# Substitutions in a minibinder against a VapC family toxin

The target is a type II toxin-antitoxin system VapC family toxin from Sphingomonadales.

Target sequence: MIIIDTSTWVDHFRGIDTLLDSPPVQSVRRLLHPFVYGELLLSGLPKNSAVREILQDLQMAPIAEPSEVAAFIEWAGLAGTGVGYVDAHLLVSARMLENGRLLTQDRNLMAQAQRLDMAYQP

Starting minibinder: SKEPEAAGFKTLLVQQGFTTAEKFDALWAEFKKANGNDFTSRQLLRFLAEKLGVPKKIVERLERIYTD

Folding the sequences together gives this model.
Amino acid sequence: MIIIDTSTWVDHFRGIDTLLDSPPVQSVRRLLHPFVYGELLLSGLPKNSAVREILQDLQMAPIAEPSEVAAFIEWAGLAGTGVGYVDAHLLVSARMLENGRLLTQDRNLMAQAQRLDMAYQP
Amino acid sequence: SKEPEAAGFKTLLVQQGFTTAEKFDALWAEFKKANGNDFTSRQLLRFLAEKLGVPKKIVERLERIYTD
């Protein structure tokens, strides 16, 4: 199972790349994190049904408690790495999944996901 | 160094009400004296959970999140 970060979804909907259409990504169960969904809504989803239909068909990822994410930020040494708070939530949520991994193209988040053995690299 | 991992568990267990900062620091000092740097996050978590009476279901959840 994979969680996909916000910027990777944005790139997909803008047509910047075809990563999410590729066989390695299409062959794995993709979960939508509720905070990624919130960020996508804030970015201004078009009212047409295609983007909303894609997102509505996804299962939601579990949400970690704020105390669990705060502890993970310290435990994993994420301070000063350029990882955002929503990104930290994505990492913890992936850890709550059996064999959960994170798909991202953000350099800072990728570096931490790789260090933590959590990067999905098709 | 295991100091970041202990700091994470301290934040978690204090905020969830299982211990105080002072009690945690005493347990951490005891564990470190006994084990040096030769331990896993799982071993530290299990030691803390036993000493603090953390329910098994909570320990299992934390072990999924906080692994080496």

All structures and binding changes described here come from computational prediction, and none is measured.

Trial 1. Tyr66Trp/Thr67Arg alters a loop near the binder's C-terminus. Tyr66 lies against the target's Ala71, Phe72 and Trp75 and hydrogen-bonds to its Glu68 backbone, while Thr67 bonds through its own backbone to the target's Arg95. The variant ranks lower, and the starting design remains the working design. No reliable binding arrangement emerges. Tryptophan may be too bulky, or the new arginine may repel Arg95.

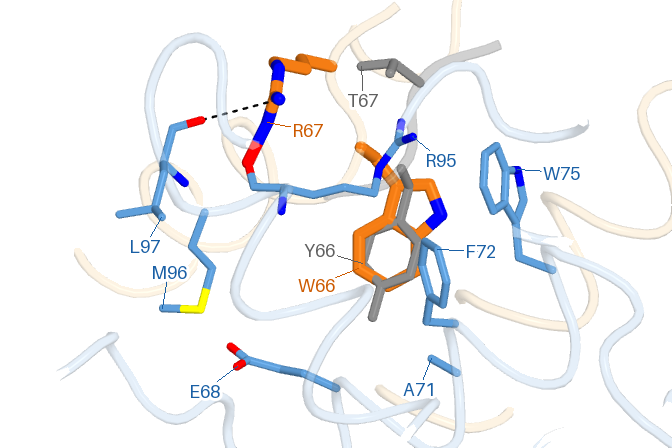
Tyr66Trp/Thr67Arg near the target's Phe72, Trp75 and Arg95, with old side chains gray, new ones orange and target residues blue. Dashes in these pictures mark polar contacts in a single prediction; the discussion ignores those that don't recur across predictions.

Trial 2. Pro4Arg/Tyr66Phe replaces a first-helix proline that only grazes the target's Glu74 and Trp75, and removes the hydroxyl from Tyr66. The pair comes out ahead in the prediction and becomes the working design. Arg4 hydrogen-bonds to the backbone of both target residues and reaches Gly77. Phe66 keeps the ring contacts without the bond to Glu68, a target residue against which the binder's Arg61 and Ile65 now settle. That bond appears dispensable, though either substitution could supply the gain.

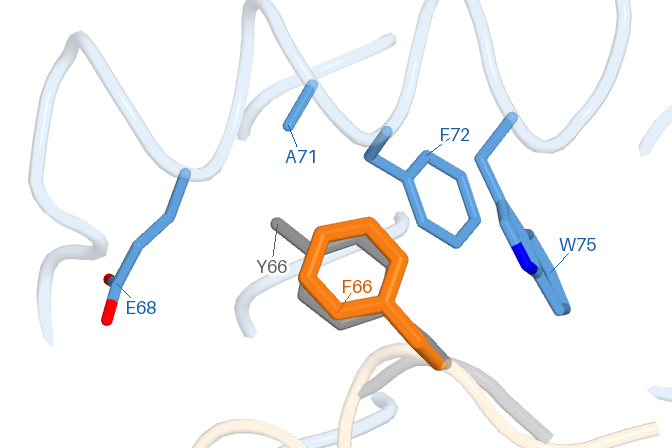
Tyr66Phe among the target's Glu68, Ala71, Phe72 and Trp75.

Trial 3. Gln15Ala/Arg61Glu shortens a glutamine resting on the target's Ser67 and reverses the charge of a fourth-helix arginine that forms a salt bridge with its Glu68. The variant ranks far lower and is dropped. Its placement on the target is uncertain. Repulsion between Glu61 and the target's Glu68 is a likely cause, although the loss of Gln15 may contribute.

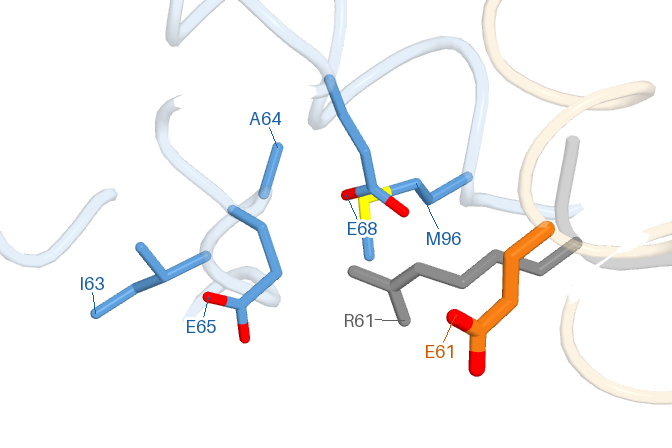
Arg61Glu near the target's Glu65 and Glu68, with the variant overlaid on the earlier design's pose.

Trial 4. Ala7Tyr/Gly8Pro/Arg64Lys/Thr67Glu changes four binder positions. Ala7 brushes the target's Glu74, and Gly8 its Ala71, Glu74 and Trp75; Arg64 bonds to the target's Met96 backbone and Thr67 to its Arg95. The ranking is essentially unchanged, so the working design stays. Both hydrogen bonds survive, Tyr7 finds no lasting partner, and Pro8 sits more snugly than glycine. The binder's Arg4 loses its packing contacts, however, so gains and losses may cancel.

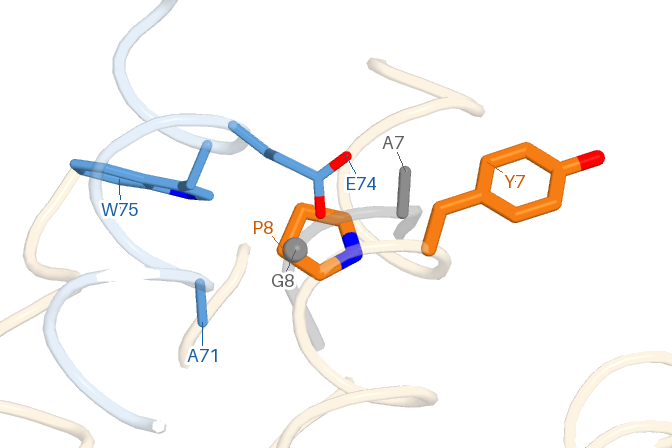
Gly8Pro and Ala7Tyr opposite the target's Ala71, Glu74 and Trp75.

Trial 5. Gln16Met/Phe66Leu removes the binder's amide that hydrogen-bonds to the target's Ser67, along with the ring lying against its Ala71, Phe72 and Trp75. This is expected to hurt greatly and is not kept. The prediction fails to settle on a complex. Methionine is a poor hydrogen-bond partner and leucine lacks a flat aromatic face, so either could be responsible.

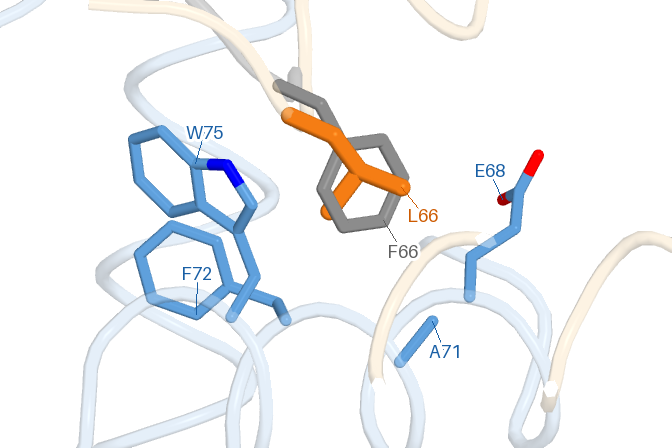
Phe66Leu beside the target's Ala71, Phe72 and Trp75.

Trial 6. Phe9Met/Leu62Arg exchanges a binder ring touching the target's Trp75 and a leucine at the margin of its Glu68. The variant falls far behind in the prediction and is set aside. It has no dependable docking position. Since Leu62 has so little contact with the target, one possibility is that these hydrophobic residues support the binder's own fold.

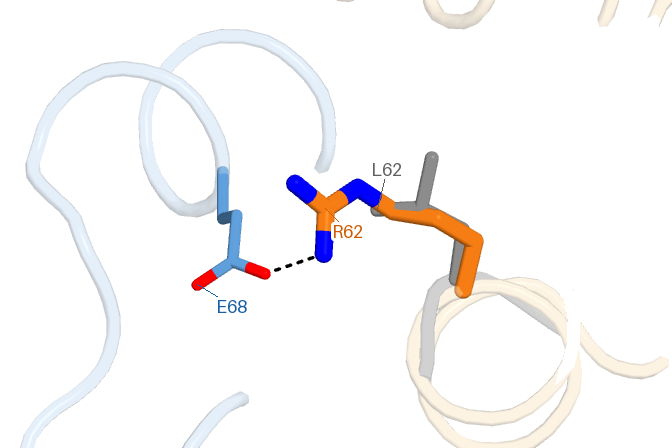
Leu62Arg near the target's Glu68.

Trial 7. Glu5Ile replaces a first-helix glutamate that leans on the target's Trp75. It ranks higher and is carried forward. Ile5 touches the same tryptophan, while contacts from the binder's Arg4 to Glu74 and Phe9 to Trp75 disappear. The benefit probably comes from covering the indole ring with a hydrophobic side chain in place of a charged one.

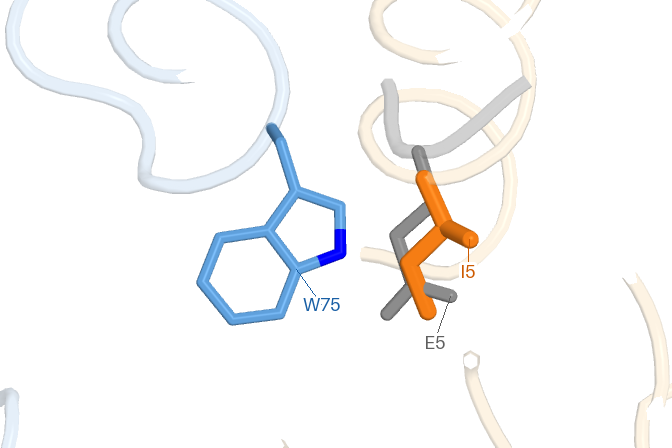
Glu5Ile against the target's Trp75.

Trial 8. Ala34Glu adds a charge to the binder's second helix, at a position with no persistent target contact. The prediction places it about level with the working design, which is retained. Glu34 also stays clear of the target, which presumably explains the indifference.

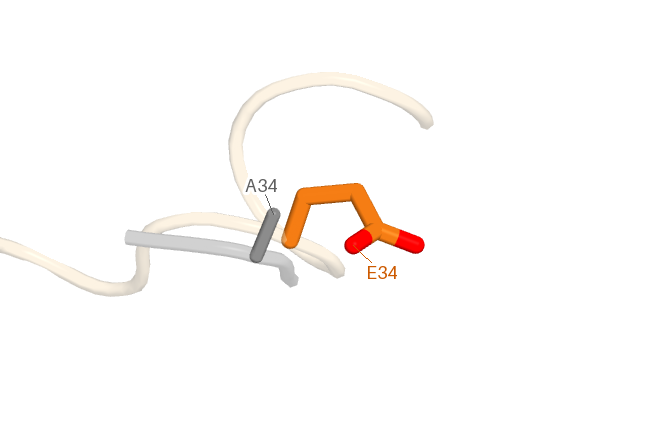
Ala34Glu, with no target residue close enough to be drawn.

Trial 9. Leu12Asn/Gln16Ser alters neighboring turns of the binder's first helix. Leu12 nestles against the target's Ser67, Glu68 and Ala71, and Gln16 hydrogen-bonds to that serine. The variant ranks much lower and is discarded. Both new residues merely skim their partners, and an added contact between the binder's Arg64 and the target's Arg95 does not compensate. Asparagine is probably too polar for this patch, and serine too short to reach across.

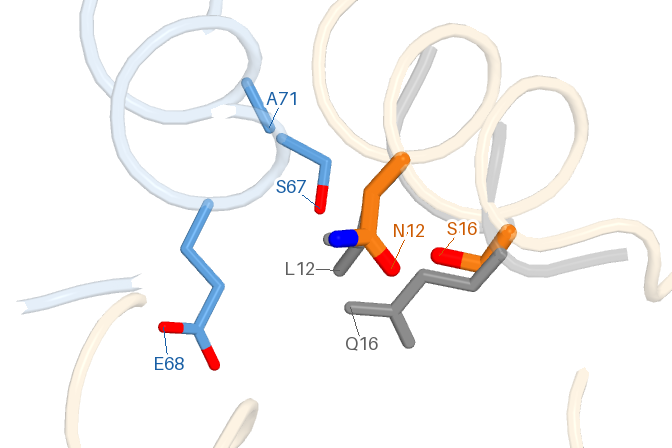
Leu12Asn/Gln16Ser facing the target's Ser67, Glu68 and Ala71.

Trial 10. Phe66Asn puts a small amide in place of the binder ring that meets the target's Ala71, Phe72 and Trp75. It is expected to hurt severely, and Phe66 stays. No trustworthy complex is predicted. Because the substitution comes alone, it shows that this position matters, most likely because the target's nonpolar patch needs a hydrophobic partner.

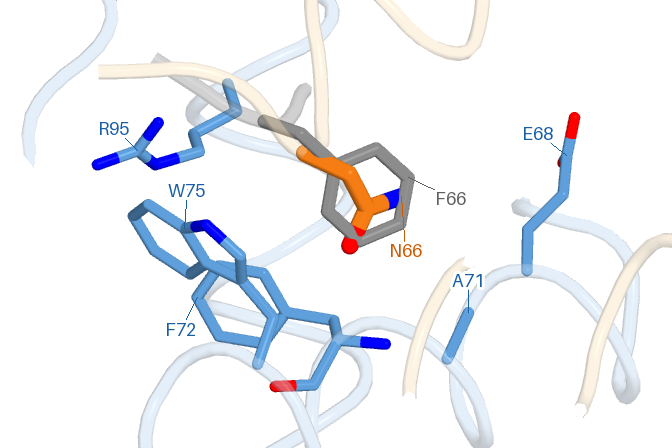
Phe66Asn among the target's Ala71, Phe72 and Trp75.

Trial 11. Ala7Arg/Thr11Val/Phe18Tyr/Lys32Val combines two binder positions at the interface with two away from it. Ala7 lightly touches the target's Glu74, while Thr11 hydrogen-bonds to that glutamate and contacts Ala70. The combination comes out ahead in the prediction and becomes the working design. Arg7 forms a salt bridge with Glu74, Val11 covers the target's Ala70 and Ala71, and Tyr18 and Val32 remain out of contact. Matching charge to charge and valine to alanines plausibly helps, but no substitution is isolated.

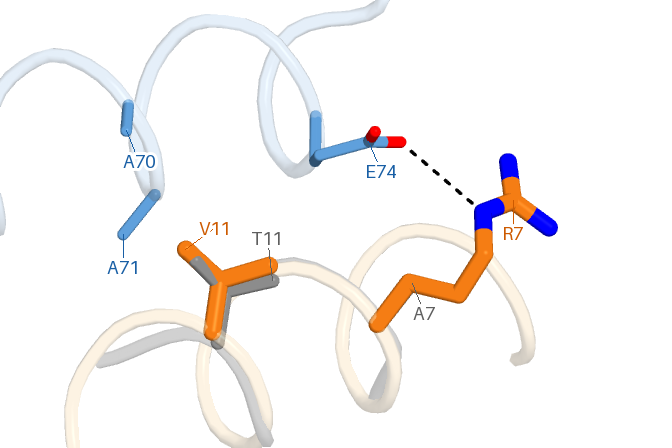
Thr11Val and Ala7Arg opposite the target's Ala70, Ala71 and Glu74.

Trial 12. Ser41Ile/Ile65Leu involves the binder's third and fourth helices. Ser41 touches and hydrogen-bonds to the target's Trp75; Ile65 fits against its Glu68, Val92 and Met96, with a backbone bond to Arg95. The variant ranks far lower and goes no further. Its binding position is unresolved. Isoleucine at 41 gives up the hydroxyl and may crowd the tryptophan, while leucine's different branching may fit poorly at 65.

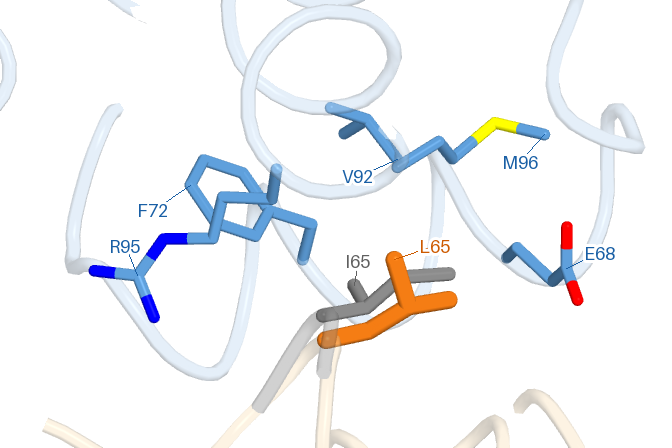
Ile65Leu near the target's Phe72, Val92, Arg95 and Met96.

Trial 13. Gly8Met/Leu62Arg enlarges the binder glycine that sits just off the target's Ala71, Glu74 and Trp75, and again replaces the leucine bordering its Glu68. The prediction puts the pair far behind, leaving the working design unchanged. No convincing complex forms. Methionine may need more room than the proline of trial 4, but Leu62Arg, shared with trial 6, could explain both losses.

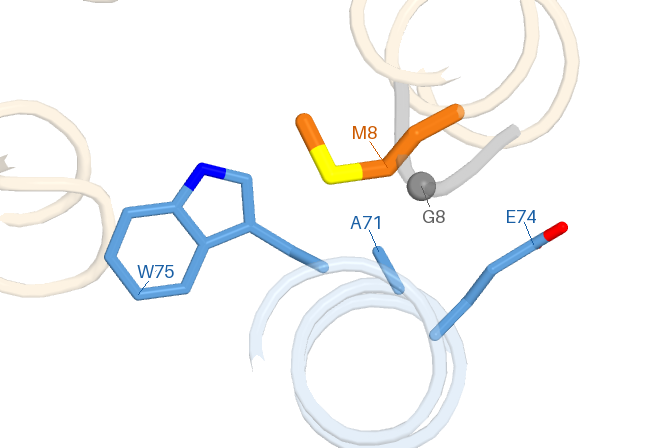
Gly8Met facing the target's Ala71, Glu74 and Trp75.

Trial 14. Arg4Pro/Gly8Gln/Leu12Val/Arg61Gly changes the binder's first and fourth helices. Arg4 at this stage bonds to the target's Ala76 backbone and touches Gly77, close to the like-charged Arg115. Gly8 grazes the target around Trp75, Leu12 covers Ser67, Glu68 and Ala71, and Arg61 pairs with Glu68. The variant ranks far lower and is abandoned. The binder docks differently, with Gln8 bonding to the target's Leu116 backbone and Val12 on its Trp75 and Ala76; Pro4 and Gly61 make only glancing contact. Losing several anchors together probably causes the shift.

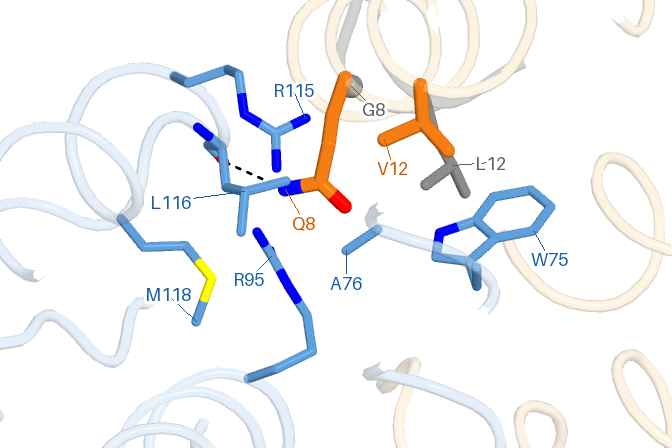
Leu12Val and Gly8Gln near the target's Trp75, Ala76 and Leu116, with the old binder overlaid on the new pose.

Trial 15. Ile5Leu/Gln16Glu/Ile65Phe/Phe66Tyr alters four binder contacts: Ile5 with the target's Trp75, Gln16 with Ser67, Ile65 with the area around Val92 and Met96, and Phe66 with Ala71, Phe72 and Trp75. The set is expected to hurt badly and is rejected. The binder cannot be placed with any certainty. Tyr66 is accommodated in the starting design, so likelier causes are crowding by Phe65 or the charge of Glu16 near the target's Glu68.

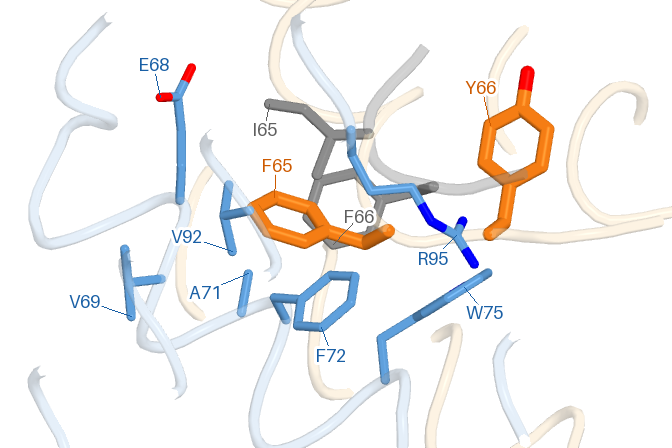
Ile65Phe and Phe66Tyr near the target's Phe72, Trp75 and Val92, with the variant overlaid on the earlier design's pose.

Trial 16. Gln15Leu/Arg61Thr/Leu62Val/Arg64Leu replaces the binder's contact from Gln15 to the target's Ser67 and its Arg61 salt bridge to Glu68. Leu62 only fringes that glutamate, and Arg64 here just brushes the target's Arg95 and Met96. The variant comes out far behind in the prediction and is not adopted. Its docking is indeterminate. Every substitution at Arg61 has accompanied a large drop, which implicates the salt bridge, though none comes alone.

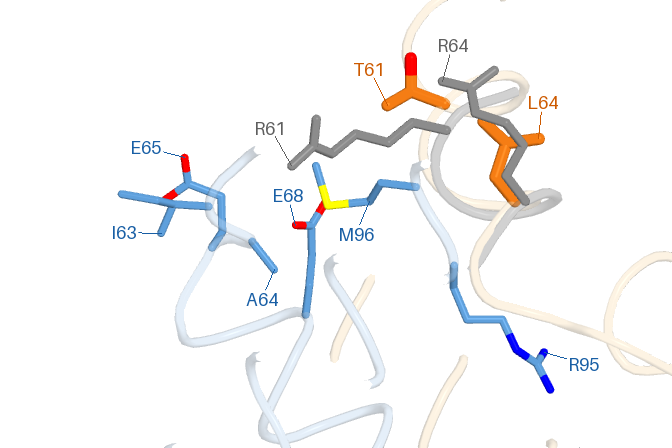
Arg61Thr and Arg64Leu near the target's Glu68, Arg95 and Met96, with the variant overlaid on the earlier design's pose.

Trial 17. Gln15Lys/Leu62Ile changes the binder glutamine resting on the target's Ser67 and the leucine at the edge of its Glu68. The pair ranks higher and is kept. Lys15 makes only faint contact with Ser67 and Ile62 has no stable target partner, while the binder's Arg64 regains its hydrogen bond to the target's Met96 backbone. The new side chains' contacts do not explain the gain; attraction between lysine and this acidic surface is one possibility.

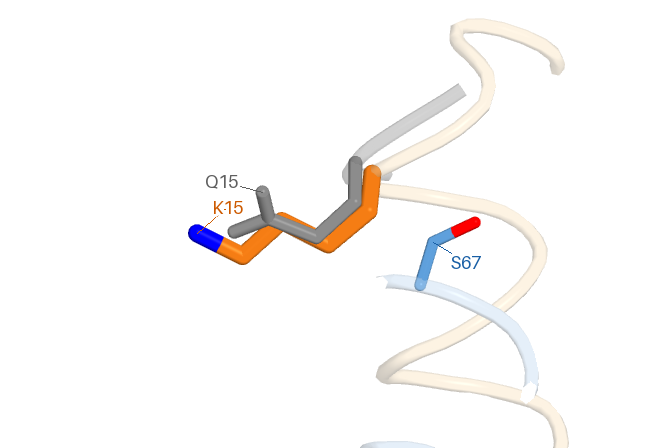
Gln15Lys beside the target's Ser67.

The best design carries Pro4Arg/Glu5Ile/Ala7Arg/Thr11Val/Gln15Lys/Phe18Tyr/Lys32Val/Leu62Ile/Tyr66Phe, from trials 2, 7, 11 and 17. It ranks far higher than the starting design, and its interface is predicted with confidence.

Final sequence: SKERIARGFKVLLVKQGYTTAEKFDALWAEFVKANGNDFTSRQLLRFLAEKLGVPKKIVERIERIFTD

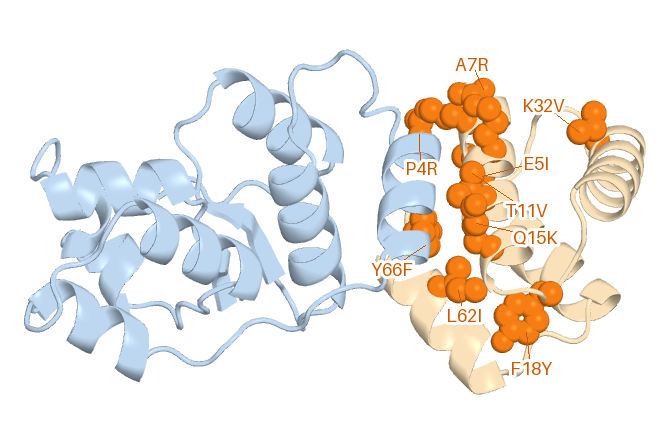
The final complex, with the target pale blue, the binder pale orange and the side chains that differ from the start as orange spheres.

The predictions favor a binder that covers the target's helix from Ser67 to Trp75 with fitted hydrophobic side chains. The clearest evidence concerns binder positions 5 and 66, where isoleucine outranks glutamate against Trp75 and phenylalanine far outranks asparagine against Ala71, Phe72 and Trp75. The binder's Val11 and Leu12 cover the target's small residues along this helix, and Ile65 spans Phe72, Val92 and Met96.

Around this core, the favored design offers Arg7 and Arg61 to the target's Glu74 and Glu68. The binder's Gln16 and Ser41 hydrogen-bond to the target's Ser67 and Trp75, and its Arg4 and Arg64 reach the target's backbone. Position 67 of the binder holds the target's Arg95 through its main chain and accepts threonine or glutamate.

The predictions argue most directly against a small polar residue at binder position 66. On evidence from combined substitutions, they also disfavor removing Arg61, replacing Leu12, Gln16 or Ser41, reshaping Ile65, and putting a long side chain at position 8 or an arginine at 62.